Student: The target is the Bacterial toxin 24 domain-containing protein.

Target sequence: MNVHAYVSDPTSWVDPSGLEWKPGIGSPSMSEVGVTPNGGPTFAGTHHLFPVTGEQRNIVQIPMQGSRSRDFTQADKAAGITASDRAGTYTWHHIDDFDPKTGMTTMELVDTDAHRAVSGHKGSVYQFEQHTGLKYTQAGGGVAYSEKQGWVLGSPCKI

Starting binder: QSEETKKFLKQAYKIIVTLIINMIDEDGKVVFDEDLVKETAKLLIEEVKSDEEKKALIKMIKELIKEAKKNGKNKNIIQMLKLLLKIIEKN

Folding the sequences together gives this model.
């Protein structure tokens, strides 16, 4: 027996290039996914959200940090959640509500399979890239742009 | 392999798939993001509880790279898997 016994098709992940998500596309379990005013998916009010306990939250607002990894860190902090709490099961979803004046966006912590089902939607990362002309990475200038705007959180003065 | 190692590998695979999903941009293109790879490597390292699990994880990632190349998968996925492997082998 080979090592594929653990994973039946190790490269079976979907490459959704060219396909834009639209309401009603997906499995029957996705029928409850809502639509934002801008036409993108929202998981608010669905069972796909991370099951919060205590003071945790599964929907937060953050100023965009210029990269997905930095946004996930800030969303975790705002939500009272650790990366270990979501590892392998839940994914932060960027809502398409980027405000270029304040840098704010809504983040929803969503079942990874449910988030995968809405792949190809245009969220706040897309909106940031369209507004700035930059890639949403440190190397692409996204982090430097957010720093210039004063959106970066937890940046103590260091020499 | 032990039942514990099989359970670990299934969880590790889910974590790697989540990384791939997080690298898909709004146009449906896979974009290499080094920061996401580093965060994912940290999570995988924290999940490893034995040398058996670490060796099995390294073997799984090497096989994922081999299968991705064979199936003509996006080179940014291959680059991501190679960086993930490099970080895990060092820790």
């Amino acid at each position: 027996m080979n090592v594929h016994a653990y994973v039946s098709d190790p490269t079976s992940w979907v490459d959704p290039s060219g396909l834009e998500w639209k309401p009603g596309i997906g499995s029957p379990s996705m029928s409850e996914v809502g639509v934002t005013p801008n036409g993108g998916p929202t998981f608010a009010g669905t069972h796909h959200l991370f099951p919060v306990t205590g003071e945790q939250r599964n929907i937060v607002q953050i100023p965009m940090q210029g990269s997905r990894s930095r946004d996930f860190t800030q969303a975790d902090k705002a939500a009272g959640i650790t990366a270990s709490d979501r590892a392998g099961t839940y994914t932060w979803h960027h809502i398409d509500d980027f405000d270029p004046k304040t840098g704010m966006t809504t983040m929803e912590l969503v079942d990874t399979d449910a988030h995968r089902a809405v792949s190809g939607h245009k969220g706040s990362v897309y909106q940031f890239e369209q507004h700035t002309g930059l890639k949403y990475t440190q190397a692409g200038g996204g982090v430097a742009y957010s720093e210039k705007q004063g959106w970066v959180l937890g940046s103590p003065c260091k020499i | 392999q032990s039942e514990e190692t099989k359970k670990f590998l299934k969880q590790a695979y889910k974590i790697i798939v989540t990384l791939i999903i997080n690298m898909i941009d709004e146009d449906g293109k896979v974009v290499f993001d080094e920061d996401l790879v580093k965060e994912t490597a940290k999570l995988l390292i924290e999940e490893v509880k034995s040398d058996e699990e670490k060796k099995a994880l390294i073997k799984m990632i090497k096989e994922l790279i081999k299968e991705a190349k064979k199936n003509g998968k996006n080179k940014n996925i291959i680059q991501m898997l190679k960086l993930l492997l490099k970080i895990i082998e060092k820790n």

All structures and outcomes here are computed by a prediction model rather than measured, so real binding may differ.

Would L9A leave the binder binding the target any differently from the starting design?

Tutor: No, essentially no differently in the prediction. L9, in the binder's first helix, rests against target Y6, which the shorter alanine only grazes. That hydrophobic contact seems to contribute little. The starting sequence remains the working design.

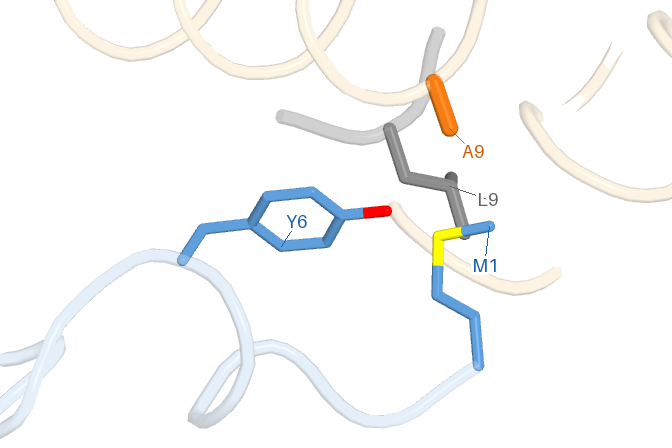
L9A near target M1 and Y6, with the old side chain gray, the new one orange and target residues blue. Here and below, any dashes link polar atoms that lie close in one sampled model; a bond that most other predictions lack is treated as absent in the text.

Student: Can I15L, L36V and K73E together be regarded as beneficial for engaging the target?

Tutor: No, they are predicted to be highly detrimental, and we drop them. In the working design, first-helix I15 lies against target A87 and G88, second-helix L36 against target R68, S69 and F72, and the loop residue K73 hydrogen-bonds to the backbone of target T11. The variant has no reliable placement on the target, so I cannot say whether the altered shapes or the reversed charge are responsible.

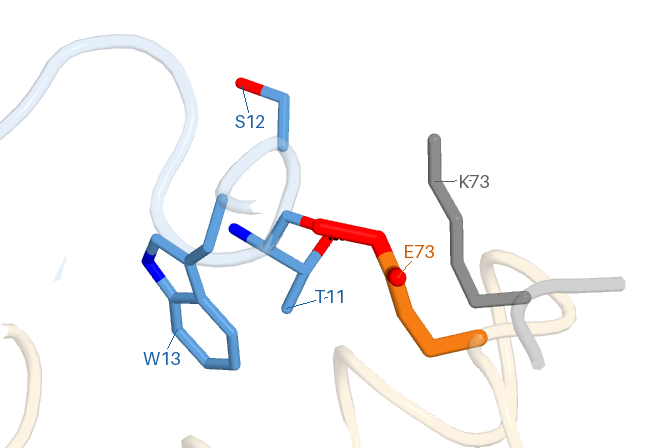
K73E beside target T11, S12 and W13.

Student: With K59Y, does the binder become less sticky toward the target?

Tutor: No, it is modelled as about equally sticky. K59, in the third helix, has no consistent partner. Tyrosine reaches target M1, but contacts fade elsewhere, including that of binder Y13 with target P10. The added contact brings no net gain, so we keep lysine.

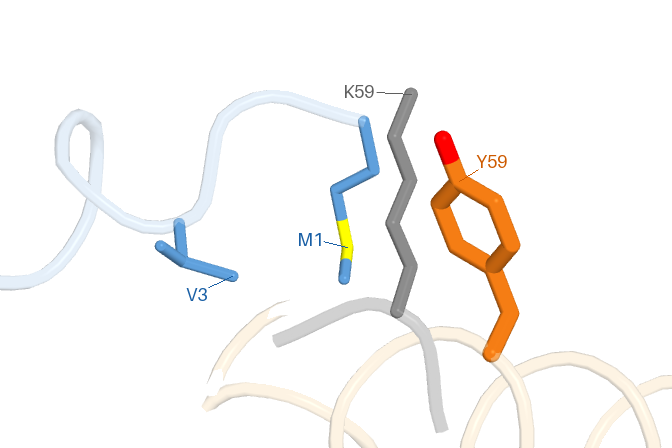
K59Y near target M1 and V3.

Student: Is the binder worse after L36Y, E39Y and L43H?

Tutor: Yes, it is expected to bind worse. All three sit in the second helix. L36 covers target F72, E39 forms a salt bridge with target R86, and L43 touches target A83 and A87. Three rings may crowd this face, but the variant's placement is too uncertain to tell. The working design is unchanged.

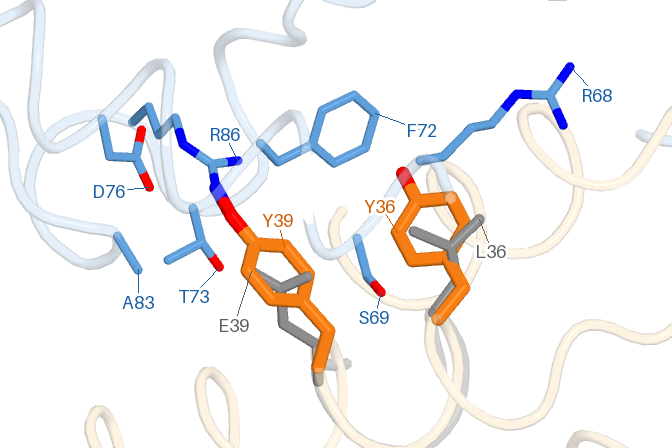
E39Y and L36Y with target R68, S69, F72, D76 and R86.

Student: Would L9F make any difference to binding?

Tutor: No, essentially none is predicted. Phenylalanine keeps leucine's contact with target Y6 and adds target V3, while binder Q1 loses its hydrogen bond to that same tyrosine. With both a smaller and a larger side chain tolerated, position 9 looks permissive. Leucine stays.

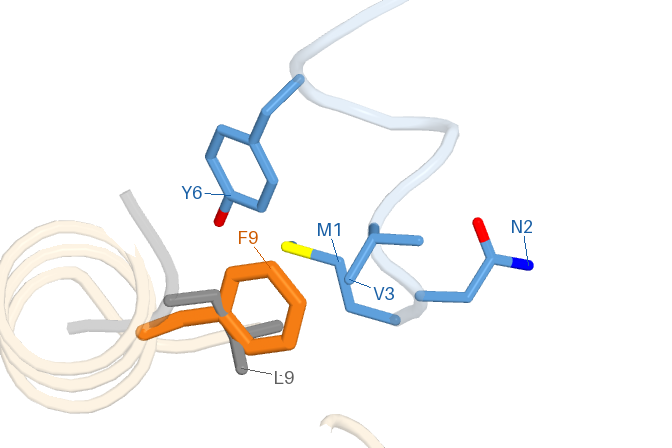
L9F beside target M1, N2, V3 and Y6.

Student: Can L36Q be regarded as beneficial?

Tutor: No, it is computed to be detrimental. Leucine sits against target R68, S69 and F72, whereas the glutamine variant finds no convincing position. Since this mutation comes alone, position 36 evidently matters. A polar amide is probably a poor substitute for leucine next to the aromatic ring of F72, and we retain L36.

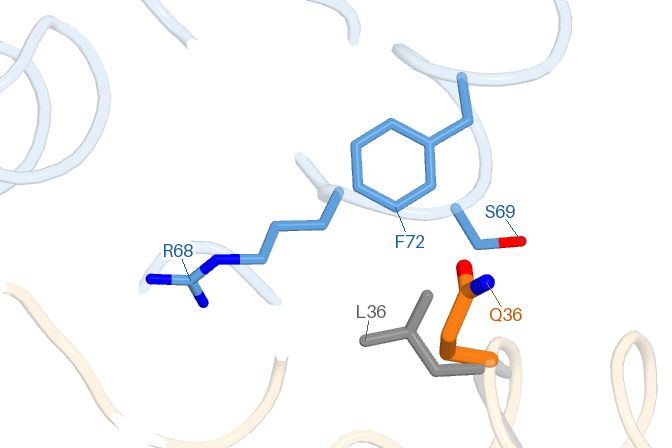
L36Q, laid onto the earlier design's pose, with target R68, S69 and F72.

Student: Do L9A, K14E and L36I make the binder less sticky?

Tutor: Yes, less sticky according to the model, which cannot place this variant with confidence. L9A alone is neutral, so suspicion falls on the others. K14E reverses a first-helix charge next to target G88, and L36I moves the side chain's branch closer to the backbone, which may spoil the fit against target F72. Either could be responsible, and we keep none of them.

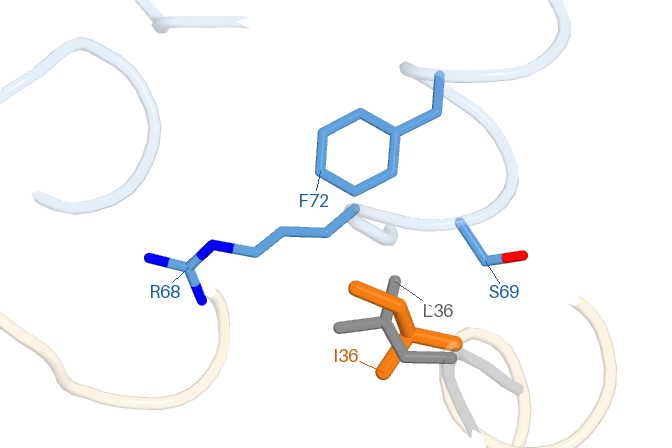
L36I beside target R68, S69 and F72.

Student: Is the binder worse after D27E?

Tutor: No, it is predicted to bind better. D27, in the loop after the first helix, forms a salt bridge with target K122. The longer glutamate lies against target Y126 instead, and neighbouring binder E26 gains backbone-to-backbone hydrogen bonds with target G120 and H121. A better-seated loop may outweigh the lost charge pair. D27E enters the working design.

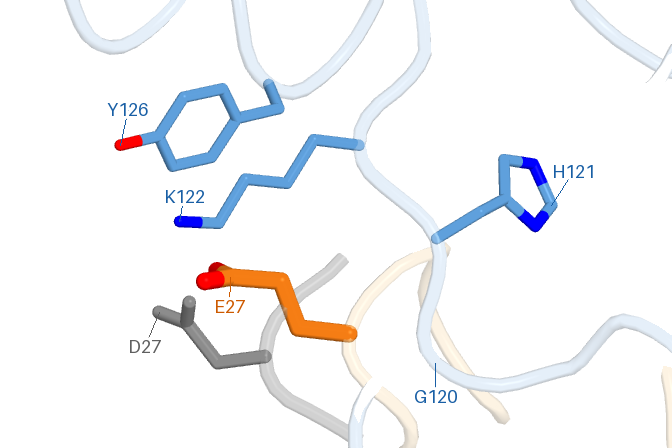
D27E with target G120, H121, K122 and Y126.

Student: Would T18Q and I21Y change how the binder binds?

Tutor: Yes, it is expected to bind far more strongly. Both are in the first helix. T18 only skims the target, but glutamine reaches far enough to hydrogen-bond to target T112 and the backbone of G88 and Y90. I21 touches target T112 and R116. Tyrosine keeps those contacts, adds H115, and hydrogen-bonds to that histidine and to the backbone of H115 and R116.

Long side chains with polar tips seem to suit this exposed backbone, though the pair's credit cannot be divided here. Both are carried forward.

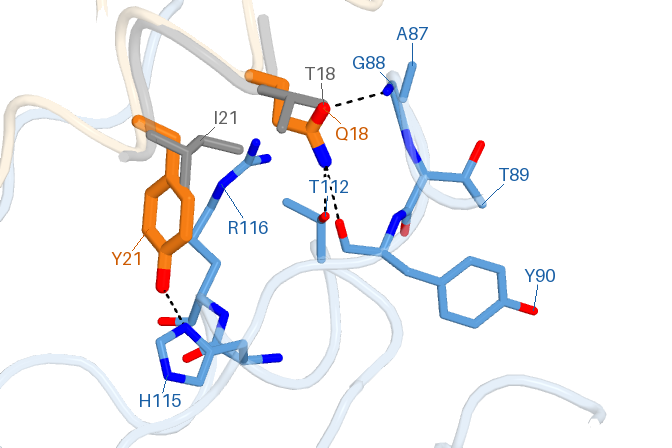
T18Q and I21Y with target G88, Y90, T112, H115 and R116.

Student: Can E27W, E39N and L64E together be considered beneficial?

Tutor: No, they are strongly detrimental in the prediction. Tryptophan keeps the contact with target Y126 and removes a like charge near target E129. N39 trades the salt bridge with target R86 for a hydrogen bond to target S69. In the third helix, hydrophobic L64 on target V3 becomes a charged residue against target V7.

The whole binder shifts, and its E26 loses the backbone pairing with target G120 and H121. No single mutation can be blamed, and all are discarded.

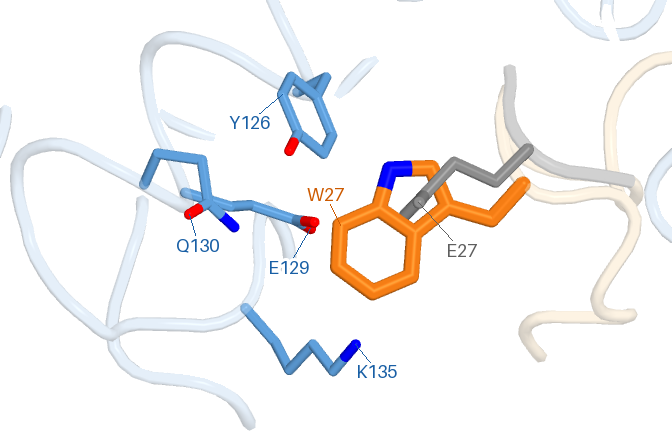
E27W near target Y126, E129, Q130 and K135.

Student: With E26L, does the binder become less sticky?

Tutor: Yes, it is modelled as less sticky. In the binder's loop, E26 hydrogen-bonds to the backbone of target G123, V125 and Y126, besides pairing with G120 and H121. Leucine still touches this target loop, but those bonds disappear. A carboxylate can accept hydrogen bonds from backbone NH groups and a hydrocarbon cannot, which probably explains the loss. E26 stays.

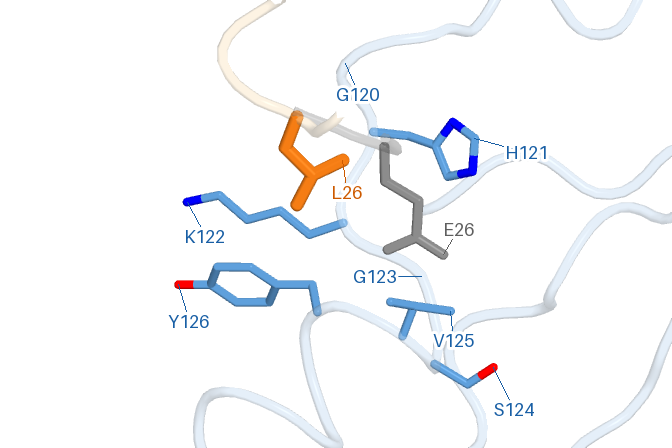
E26L against the target stretch from G120 to Y126.

Student: Is the binder worse after Q18K and L36M?

Tutor: Yes, its predicted binding is worse. Lysine keeps the hydrogen bond to the backbone of target Y90 but loses glutamine's bonds to G88 and T112. Methionine touches target R68 and S69 but lets go of F72. Either loss could matter, so the working design keeps Q18 and L36.

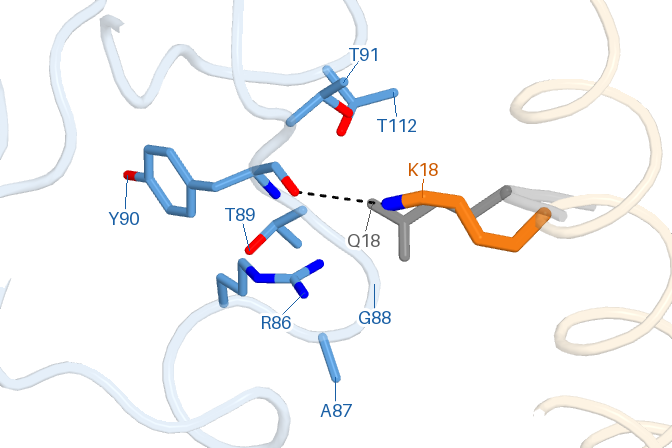
Q18K with target G88, Y90, T91 and T112.

Student: Would K10R, K14E and E63Q together alter binding?

Tutor: Yes, the binder is expected to bind more weakly. R10 in the first helix and Q63 in the third make closer contact with target Y6 and V3, respectively. However, E14 loses most of lysine's contact with target G88, and binder Q11 loses its hydrogen bond to the backbone of target A87. K14E has now appeared in two weaker designs, though never alone. We set this one aside.

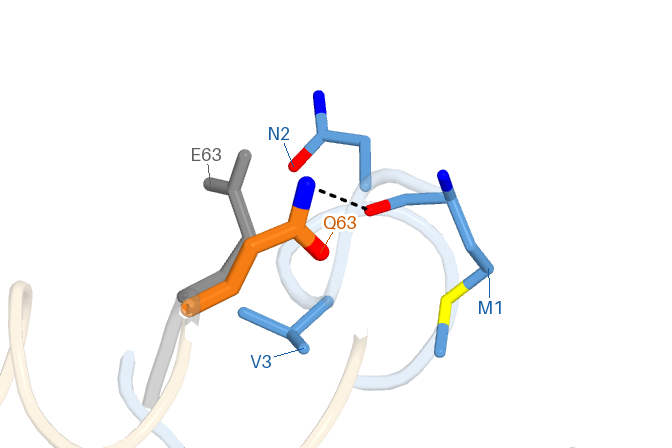
E63Q near target M1, N2 and V3.

Student: Can Q18A be regarded as beneficial?

Tutor: No, the model finds it detrimental. Alanine still touches target G88 but makes none of glutamine's hydrogen bonds to target G88, Y90 and T112. This isolates position 18 and suggests that the amide, able both to donate and to accept hydrogen bonds, does real work in the modelled complex. Q18 stays.

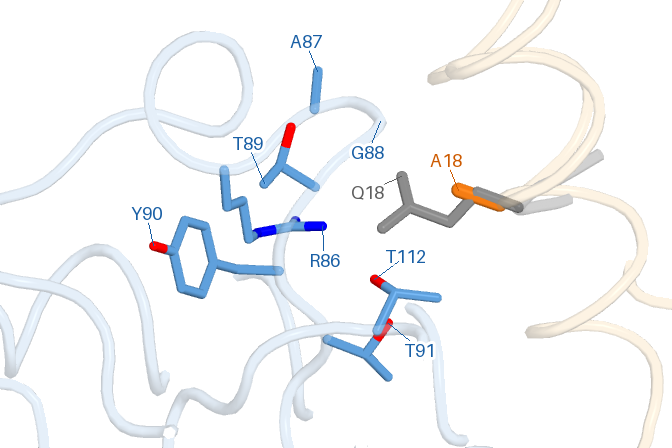
Q18A with target G88, Y90, T91 and T112.

Student: Does L43V make the binder less sticky?

Tutor: No, it is predicted to become stickier. Leucine and valine both touch target A83, so the local contact does not explain the gain. Elsewhere, binder Q18 adds a hydrogen bond to the backbone of target R86, N22 bonds to target T91, and the M23 backbone bonds to target R68, although binder E26 loses its pairing with target G120 and H121. The smaller side chain may let the helices settle differently. V43 joins the working design.

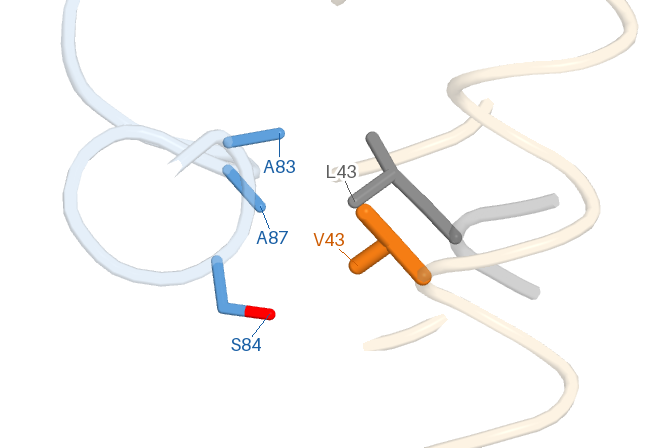
L43V beside target A83, S84 and A87.

Student: Is the binder worse after Q18I, Y21E and I24K?

Tutor: Yes, it is computed to bind much worse, with no dependable placement on the target. Isoleucine cannot supply the side-chain hydrogen bonds of Q18, glutamate removes the ring lying against target H115 and R116, and lysine puts a charge where the loop residue I24 meets target P16. Their separate effects are unknown, and none is kept.

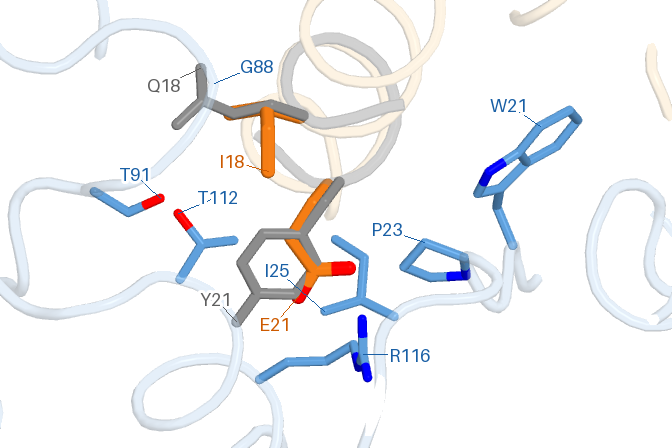
Q18I and Y21E with target residues including G88, T91, T112 and R116.

Student: Would V17D, D33E and E63Q change binding?

Tutor: Yes, the binder is predicted to bind more strongly. In the first helix, D17 keeps valine's contact with target W13 and adds a salt bridge to target R116. Just before the second helix, E33 keeps aspartate's hydrogen bonds to target S69 and also reaches the backbone of target R68. Q63 touches target V3 as glutamate does. The new charge pair and longer reach are plausible causes, but neither is tested alone. All three are carried forward.

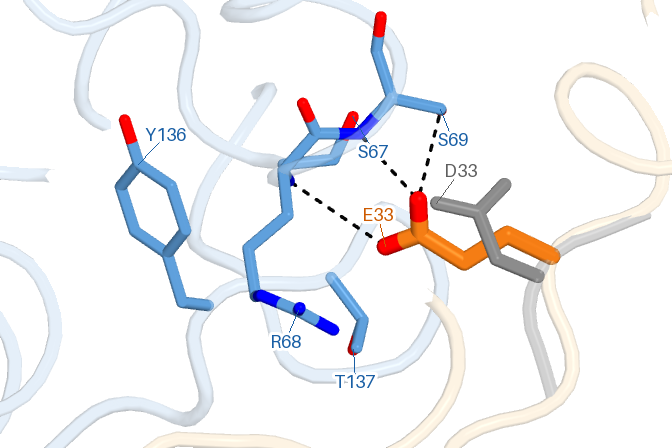
D33E with target S67, R68, S69, Y136 and T137.

Student: Can E39M be regarded as beneficial?

Tutor: No, it is inconsequential in the prediction. E39 pairs with target R86 but also sits near the like charge of target D76. Methionine removes both interactions while still touching target A83, so the lost attraction and the relieved repulsion may cancel. We keep E39.

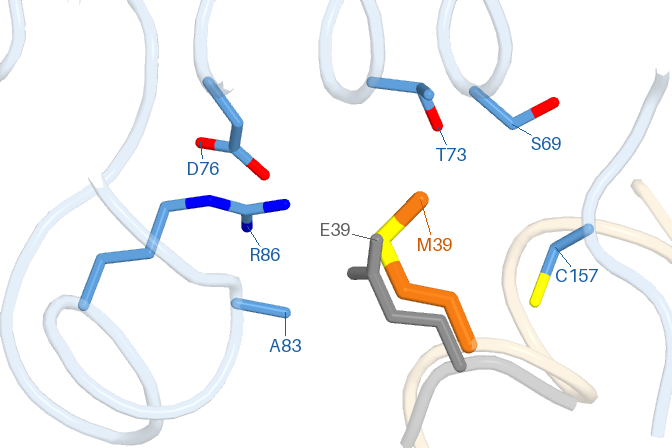
E39M near target D76, A83 and R86.

Student: Which design is best overall?

Tutor: The working design, carrying V17D, T18Q, I21Y, D27E, D33E, L43V and E63Q. It is predicted to bind far better than the start, and its interface is modelled with confidence.

Final sequence: QSEETKKFLKQAYKIIDQLIYNMIDEEGKVVFEEDLVKETAKVLIEEVKSDEEKKALIKMIKQLIKEAKKNGKNKNIIQMLKLLLKIIEKN

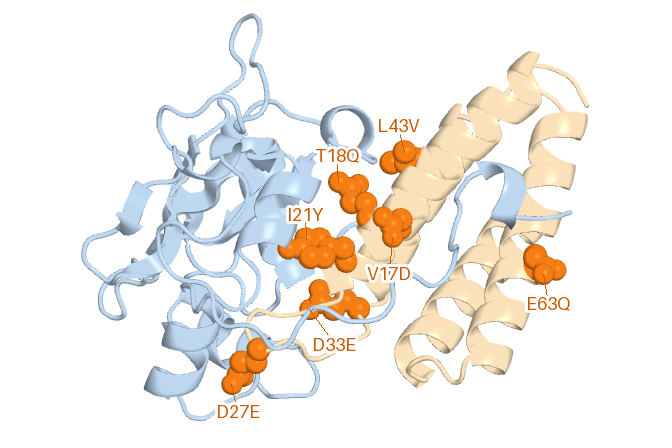
The whole final complex, with the target pale blue, the binder pale orange and side chains that differ from the start as orange spheres.

Student: What does this target want from a binder?

Tutor: The predictions favor polar side chains that reach its exposed backbone. On the binder, that means glutamine at 18 for target G88, Y90 and T112, and glutamate at 26 for the target loop around G123. Tyrosine at 21, against target H115 and R116, shares the largest gain with Q18.

They also favor leucine at binder position 36 against target F72, compact valine at 43 beside target A83, and glutamate at 27 by target Y126. Acidic residues at 17 and 33, facing target R116 and S69, look helpful, though the evidence is only joint. Binder positions 9, 39 and 59 tolerate the single changes tried.

The predictions argue against stripping the polar groups from 18 or 26 and against a polar amide at 36. Less certainly, they discourage other replacements at 36, glutamate at 14, and loading the second helix with rings. Extra contact alone is no guarantee of stronger predicted binding.